Client: The target is a NIPSNAP domain-containing protein from Pseudomonas.

Target sequence: MITCHVKYVIDPYQLAEFEAYSKAWIGIVQRLGGTHHGYFLPSEGASNIAYCLFSFSSLAEYERYRQAALSDPQSTALVASVVEKKFILSYERSFMRPLLS

Starting nanobody: QVQLVESGGGMVQPGGSLRLSCAASGFPIFLYSMSWVRRAPGKGPEWVSTIDVELFRNYYADSVKGRFTISRDNAKNTLYLQMNSLKPEDTALYYCARARFSRNRLAGLTHWGQGTQVTVSS

Predicted complex (target, then binder):
């Protein structure tokens, strides 16, 4: 099992846009075979840093998910909104081994 | 260990074409955004192109847009830069690099190769 961790730096004037983007991605990841552990939005601390975690059974399954997402109309529309509105300033992905109990 | 090895550079006349390759080892390239950066003689690094994993977009510097194409082969774990209509101004040492997405393209680069020389002269 492999867990993808993403750190997002968000345009602080566009947090609502990021939230809508994030909510839609939860459904898409699950539909395309992943387990989404959620987005973690600012509460106390930095006002524009968010994290998400989602898992696949293997890197091969993650690769299949990425290929499916490339041709998925919902995912391509969401990505186009980021390109247009620029609410994500940067992101960093890490792939981790989960330790869940 | 992350390793990036560029190849495919050489001497070419103006208007010519080259394809650069970047063989990655120690990580699967499909997990990360990947970039090409160049350094002309006596100059600092200039970002050339990025293939982005989250946004499903290829990005290019204005100076190369329409002439250069970034691509990758995940099965071969190799990044490519197809360079067409080459100009003397494209003469540089070309590096591939592993990147995170950042609007400051050079600030997002984490690991670099050794580079491959491209020389465009008549």
């Amino acid at each position: 099992m492999i867990t993808c961790h993403v750190k997002y730096v968000i345009d602080p004037y566009q947090l609502a846009e990021f939230e809508a983007y994030s909510k839609a991605w939860i459904g898409i990841v699950q539909r395309l075979g992943g387990t989404h552990h959620g987005y973690f939005l600012p509460s106390e601390g930095a006002s524009n840093i968010a994290y998400c975690l989602f898992s696949f059974s293997s890197l091969a399954e993650y690769e299949r998910y990425r290929q499916a997402a490339l041709s998925d109309p919902q995912s391509t529309a969401l990505v186009a909104s980021v390109v247009e509105k620029k609410f994500i300033l940067s992101y960093e992905r890490s792939f981790m081994r989960p330790l869940l109990s | 260990q992350v390793q990036l090895v560029e190849s495919g550079g050489g001497m070419v006349q103006p208007g010519g074409s080259l394809r650069l390759s970047c063989a990655a080892s120690g990580f699967p390239i499909f997990l990360y955004s990947m970039s090409w950066v160049r350094r002309a003689p006596g100059k600092g690094p200039e970002w050339v192109s990025t293939i982005d994993v989250e946004l499903f977009r290829n990005y290019y510097a204005d100076s190369v847009k329409g002439r250069f194409t970034i691509s990758r082969d995940n099965a071969k774990n190799t990044l490519y830069l197809q360079m067409n209509s080459l100009k003397p101004e494209d003469t540089a040492l070309y590096y591939c690099a592993r990147a995170r997405f950042s609007r400051n393209r050079l600030a997002g680069l984490t690991h670099w190769g050794q580079g491959t020389q491209v020389t465009v002269s008549s």

Consultant: Every structure and outcome here is a prediction, and none comes from measurement.

Client: Numbering each chain sequentially, the first round makes p.Asp52Asn/p.Arg103Gln in the binder. Asp52 in CDR2 hydrogen-bonds to target Tyr91, and Arg103 in CDR3 rests against target Lys86. What happens?

Consultant: Predicted affinity is higher, so this becomes the incumbent, the design that further substitutions build on. Asn52 has no lasting contact, while Gln103 hydrogen-bonds to the target backbone at Ile88 and Leu89. That may outweigh the hydrogen bonds lost by binder Glu54, though neither substitution is isolated.

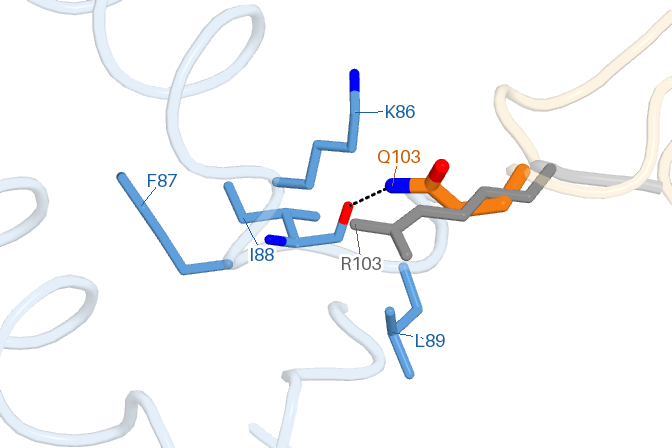
The p.Arg103Gln substitution, old side chain gray and new orange, with target Lys86, Ile88 and Leu89 in blue. The close-ups each come from a single predicted structure, whose polar contacts are dashed; the discussion ignores those that don't recur across predictions.

Client: What about p.Leu31Tyr/p.Arg100Gly? Leu31 in CDR1 touches target Leu59, Tyr62 and Phe95; Arg100 in CDR3 touches target Tyr91 and Glu92.

Consultant: The pair is expected to hurt badly. No reliable pose emerges, so contacts cannot say which is responsible.

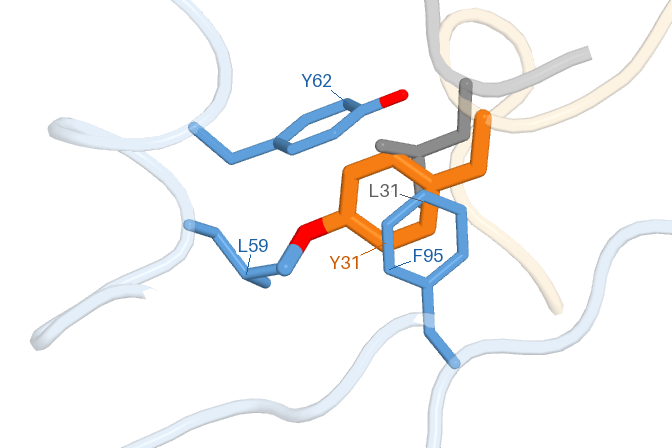
Binder p.Leu31Tyr beside target Leu59, Tyr62 and Phe95.

Client: And p.Glu54Phe/p.Gln103Gly? Glu54 in CDR2 lies against target Tyr91 and salt-bridges to target Arg93, while Gln103 makes those backbone bonds.

Consultant: This design is less likely to bind, by the model. Phe54 meets target Tyr8, Ile88 and Tyr91 but cannot form the salt bridge, and Gly103 only grazes the strand. Either loss could matter.

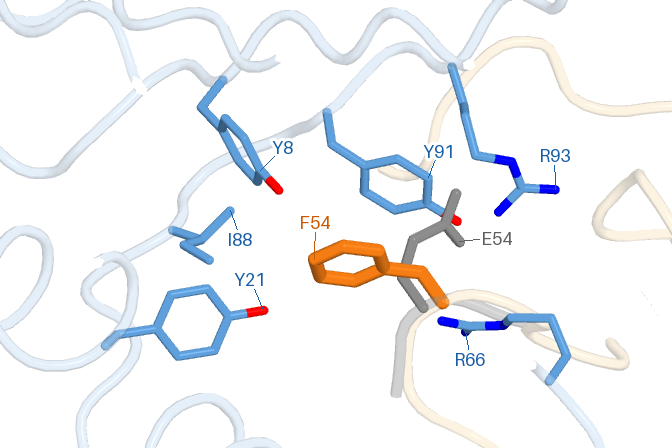
Binder p.Glu54Phe among target Tyr8, Ile88, Tyr91 and Arg93.

Client: Next is p.Pro28Trp/p.Leu55Trp. Pro28 in CDR1 brushes target Leu59; Leu55 in CDR2 sits on the target's helical Val79, Val82 and Val83.

Consultant: Predicted affinity is far lower, with no dependable pose. Either tryptophan may be too bulky.

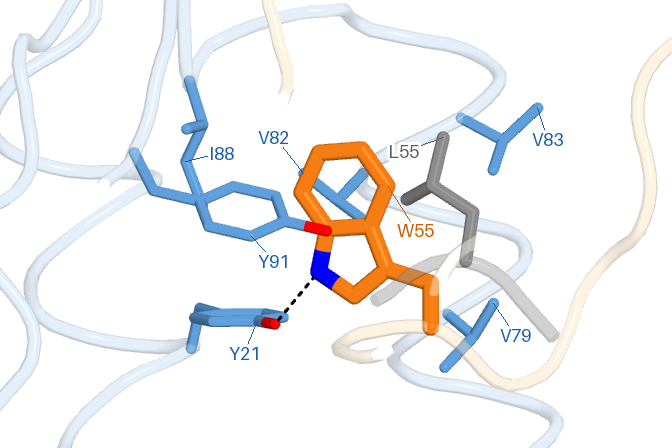
Binder p.Leu55Trp with target Val79, Val82 and Val83.

Client: How does p.Glu54Ile fare, replacing the glutamate that contacts target Tyr91 and Arg93?

Consultant: It is predicted to be very harmful. The binder cannot be placed confidently, plausibly because target Arg93 loses its charged partner.

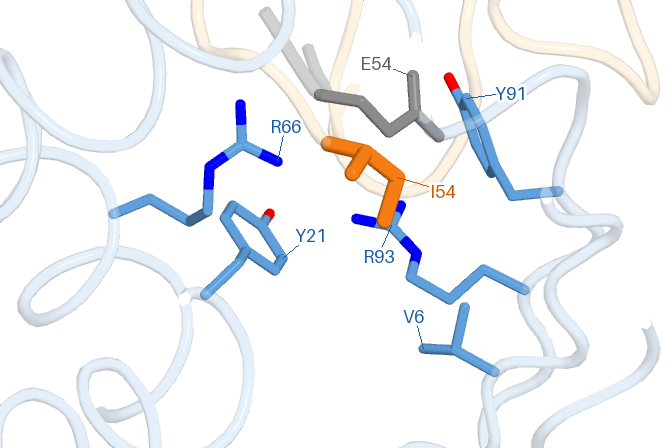
Binder p.Glu54Ile near target Arg66, Tyr91 and Arg93.

Client: What of p.Phe101Ile in CDR3? Phe101 lies along target Leu89, Ser90 and Tyr91, with a backbone hydrogen bond to that tyrosine.

Consultant: It is expected to help, and joins the incumbent. Ile101 touches target Glu92, binder Ser102 takes over the backbone bond, and binder Arg100 gains a salt bridge to Glu92. The smaller side chain seems to let the loop shift into a better alignment along the target strand.

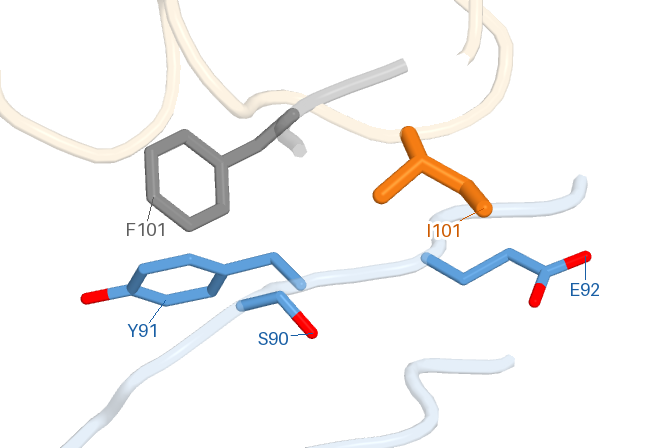
Binder p.Phe101Ile with target Ser90, Tyr91 and Glu92, the old binder overlaid on the new pose.

Client: Gln103 now rests on target Ser90. What does the reversion p.Gln103Arg do?

Consultant: Predicted affinity is lower. Arg103 touches target Leu89 instead, suggesting that the shorter, neutral glutamine suits this strand better.

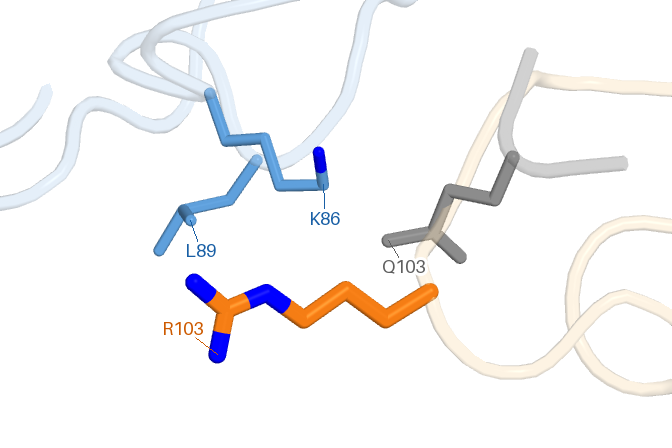
Binder p.Gln103Arg with target Lys86 and Leu89, the old binder overlaid on the new pose.

Client: Consider p.Glu54Asp/p.Arg57Leu. Glu54 pairs with target Arg93, and Arg57 in CDR2 leans on target Val83.

Consultant: Binding is much less likely, by the model, and no trustworthy pose remains. Aspartate keeps the charge but may lack the reach; losing Arg57 could equally be responsible.

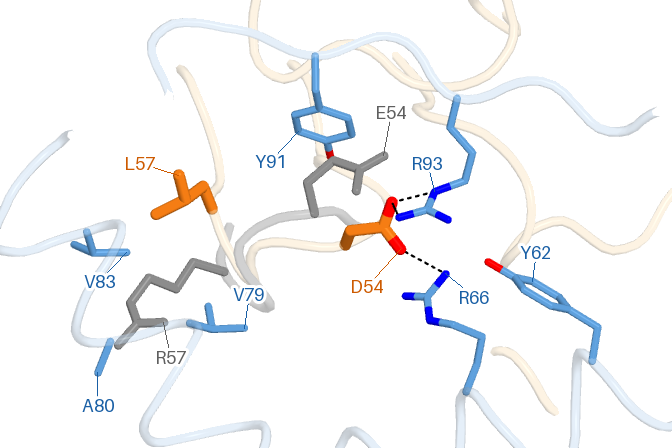
Binder p.Glu54Asp/p.Arg57Leu with target Val83, Tyr91 and Arg93.

Client: And p.Leu55Ile? The leucine currently touches target Val82, Val83 and Tyr91.

Consultant: That is expected to hurt. Ile55 keeps those contacts and adds target Val79, but binder Phe56 loses target Ser75 and Thr76. Branching nearer the backbone may displace this neighbor.

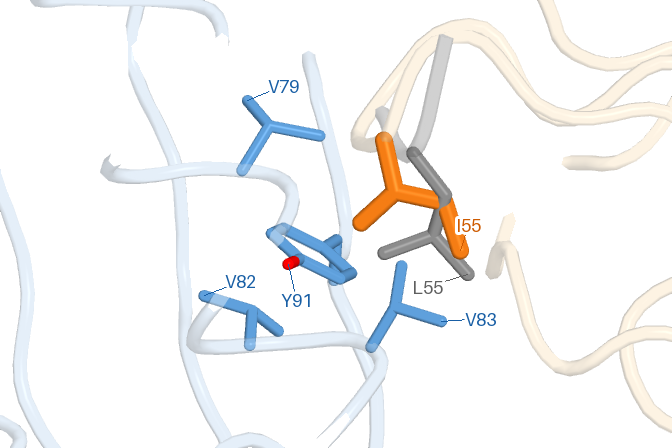
Binder p.Leu55Ile among target Val79, Val82, Val83 and Tyr91.

Client: Phe56 in CDR2 nestles among target Ala69, Leu70, Ser75, Thr76 and Val79. What does p.Phe56Tyr do?

Consultant: Predicted affinity is about unchanged, so the incumbent stays. Tyr56 hydrogen-bonds to target Ser75 and keeps most of the packing, apparently an even trade.

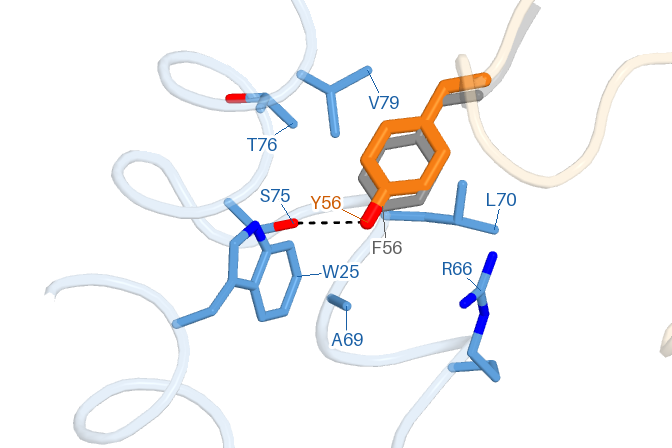
Binder p.Phe56Tyr with target Leu70, Ser75, Thr76 and Val79.

Client: What about p.Arg57Leu/p.Ile101Phe, where the old residues touch target Val83 and Glu92, respectively?

Consultant: Together they are predicted to be very harmful. Leu57 moves to target Val79, Phe101 returns to target Ser90 and Tyr91, and binder Tyr32 loses target Phe95. This round cannot apportion the loss.

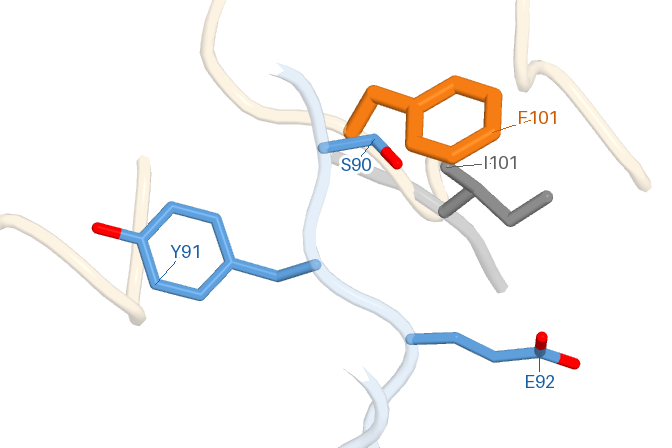
Binder p.Ile101Phe beside target Ser90, Tyr91 and Glu92.

Client: And p.Phe56Ile, replacing the ring that contacts target Leu70, Val79 and their neighbors?

Consultant: Predicted affinity is much lower, and the pose becomes uncertain. Since tyrosine is tolerated, this site probably needs a broad aromatic ring, beyond mere hydrophobicity.

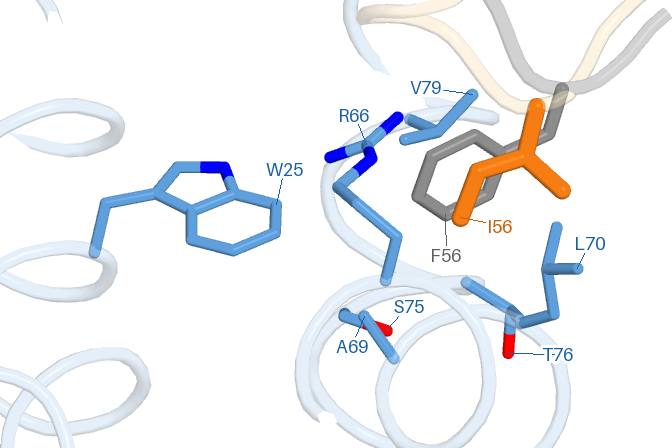
Binder p.Phe56Ile among target Ala69, Leu70, Ser75 and Val79.

Client: How about p.Phe56Tyr/p.Ile101Phe? Phe56 occupies that helical patch, and Ile101 touches target Glu92.

Consultant: The combination is expected to hurt. Tyr56 again bonds to target Ser75, while Phe101 reclaims the backbone bond from binder Ser102, and binder Arg100 loses its salt bridge. Tyrosine alone appears harmless, which points to Phe101.

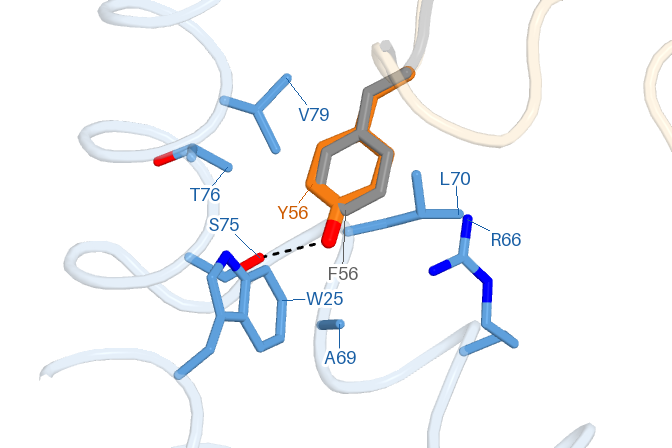
Binder p.Phe56Tyr near target Ala69, Leu70, Ser75 and Thr76.

Client: What does p.Arg57Leu do alone, given the arginine's contact with target Val83?

Consultant: It makes binding far less likely, by the model. Leu57 scarcely reaches that valine, binder Phe56 loses target Ser75 and Thr76, and binder Tyr32 loses target Phe95. Arginine may help seat the whole binder, and its removal could explain both earlier pairs containing this substitution.

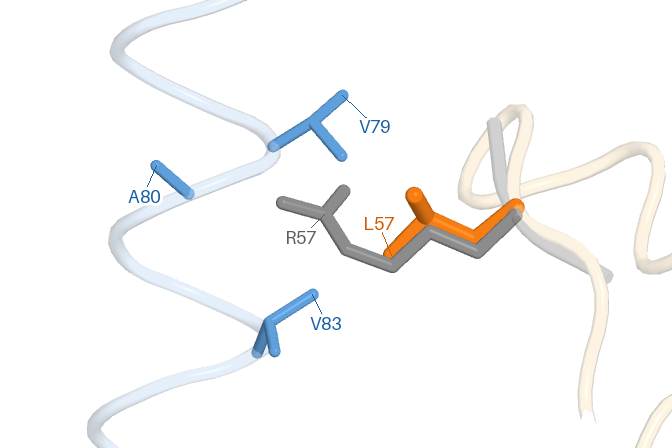
Binder p.Arg57Leu with target Val79, Ala80 and Val83.

Client: Next is p.Pro28Ser/p.Val53Ile. Pro28 skims target Leu59, and Val53 in CDR2 makes a backbone hydrogen bond to target Arg66.

Consultant: The pair is predicted to be helpful and enters the incumbent. Ser28 brushes target Glu63, Ile53 keeps the bond, and binder Phe30 gains target Arg66, Gln67 and Leu70. The benefit seems indirect, through a resettled CDR1, and could come from either substitution.

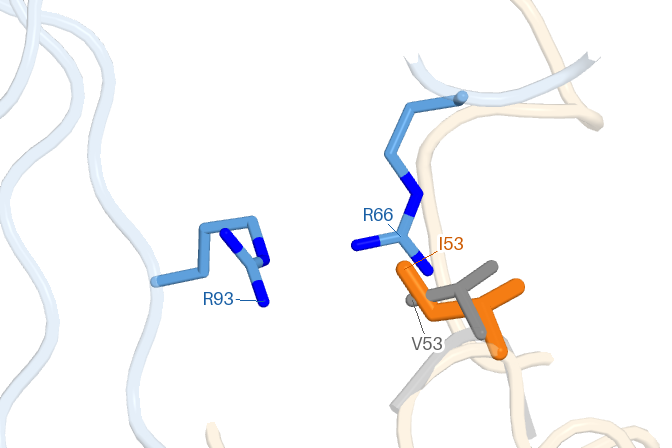
Binder p.Val53Ile beside target Arg66 and Arg93.

Client: And p.Glu54Asn? The glutamate still contacts target Tyr91 and Arg93.

Consultant: It is expected to hurt severely, leaving no credible pose. Polarity alone apparently cannot replace glutamate's charge and length.

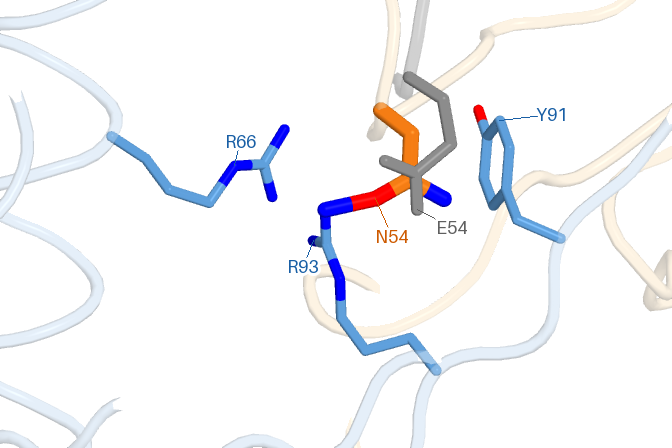
Binder p.Glu54Asn with target Arg66, Tyr91 and Arg93.

Client: What of p.Tyr59Met/p.Gln103Tyr? Tyr59 in CDR2 grazes target Val83, and Gln103 rests on target Ser90.

Consultant: Predicted affinity is lower. Met59 makes no stable contact and Tyr103 still touches target Ser90, so the contacts offer little explanation.

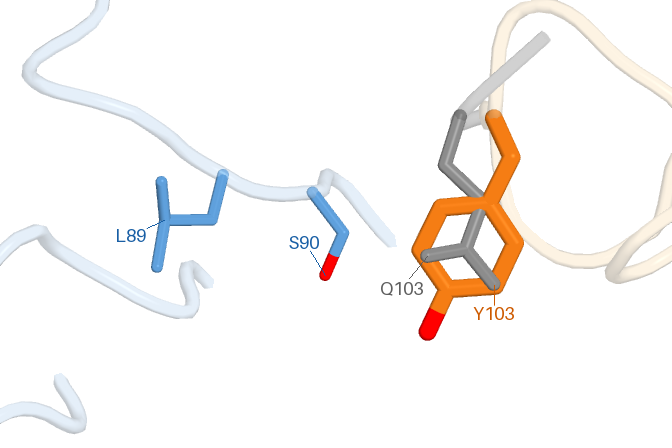
Binder p.Gln103Tyr near target Leu89 and Ser90.

Client: Which design comes out best?

Consultant: The incumbent carrying p.Pro28Ser/p.Asp52Asn/p.Val53Ile/p.Phe101Ile/p.Arg103Gln. Its predicted affinity is far higher than the starting nanobody's, and its interface is modelled with confidence.

Final sequence: QVQLVESGGGMVQPGGSLRLSCAASGFSIFLYSMSWVRRAPGKGPEWVSTINIELFRNYYADSVKGRFTISRDNAKNTLYLQMNSLKPEDTALYYCARARISQNRLAGLTHWGQGTQVTVSS

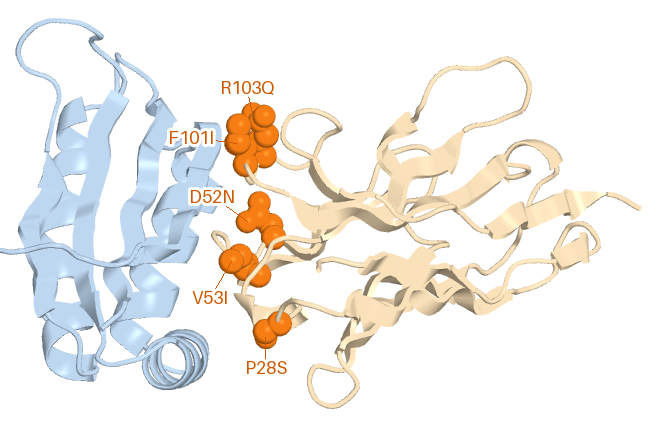
The whole final complex, target pale blue and binder pale orange, with side chains that differ from the start as orange spheres.

Client: So what does this target want from a binder?

Consultant: In CDR2, the predictions favor a long acidic side chain, Glu54, facing target Arg93; Leu55 and Arg57 against the target's helical valines; and phenylalanine or tyrosine at 56, between target Leu70 and Val79. In CDR1, hydrophobic Phe30 and Leu31 cover the target's helical surface from Leu59 to Leu70.

In CDR3, they favor aliphatic Ile101 and neutral Gln103, with Arg100 pairing with target Glu92 and the Ser102 backbone bonding to target Tyr91.

They argue against replacing the binder's Glu54, and against isoleucine at 55 or 56, leucine at 57, phenylalanine at 101 and arginine at 103. Tryptophan at 28 or 55, tyrosine at 31 or 103, methionine at 59 and glycine at 100 or 103 also look unfavorable, though only on evidence from paired substitutions.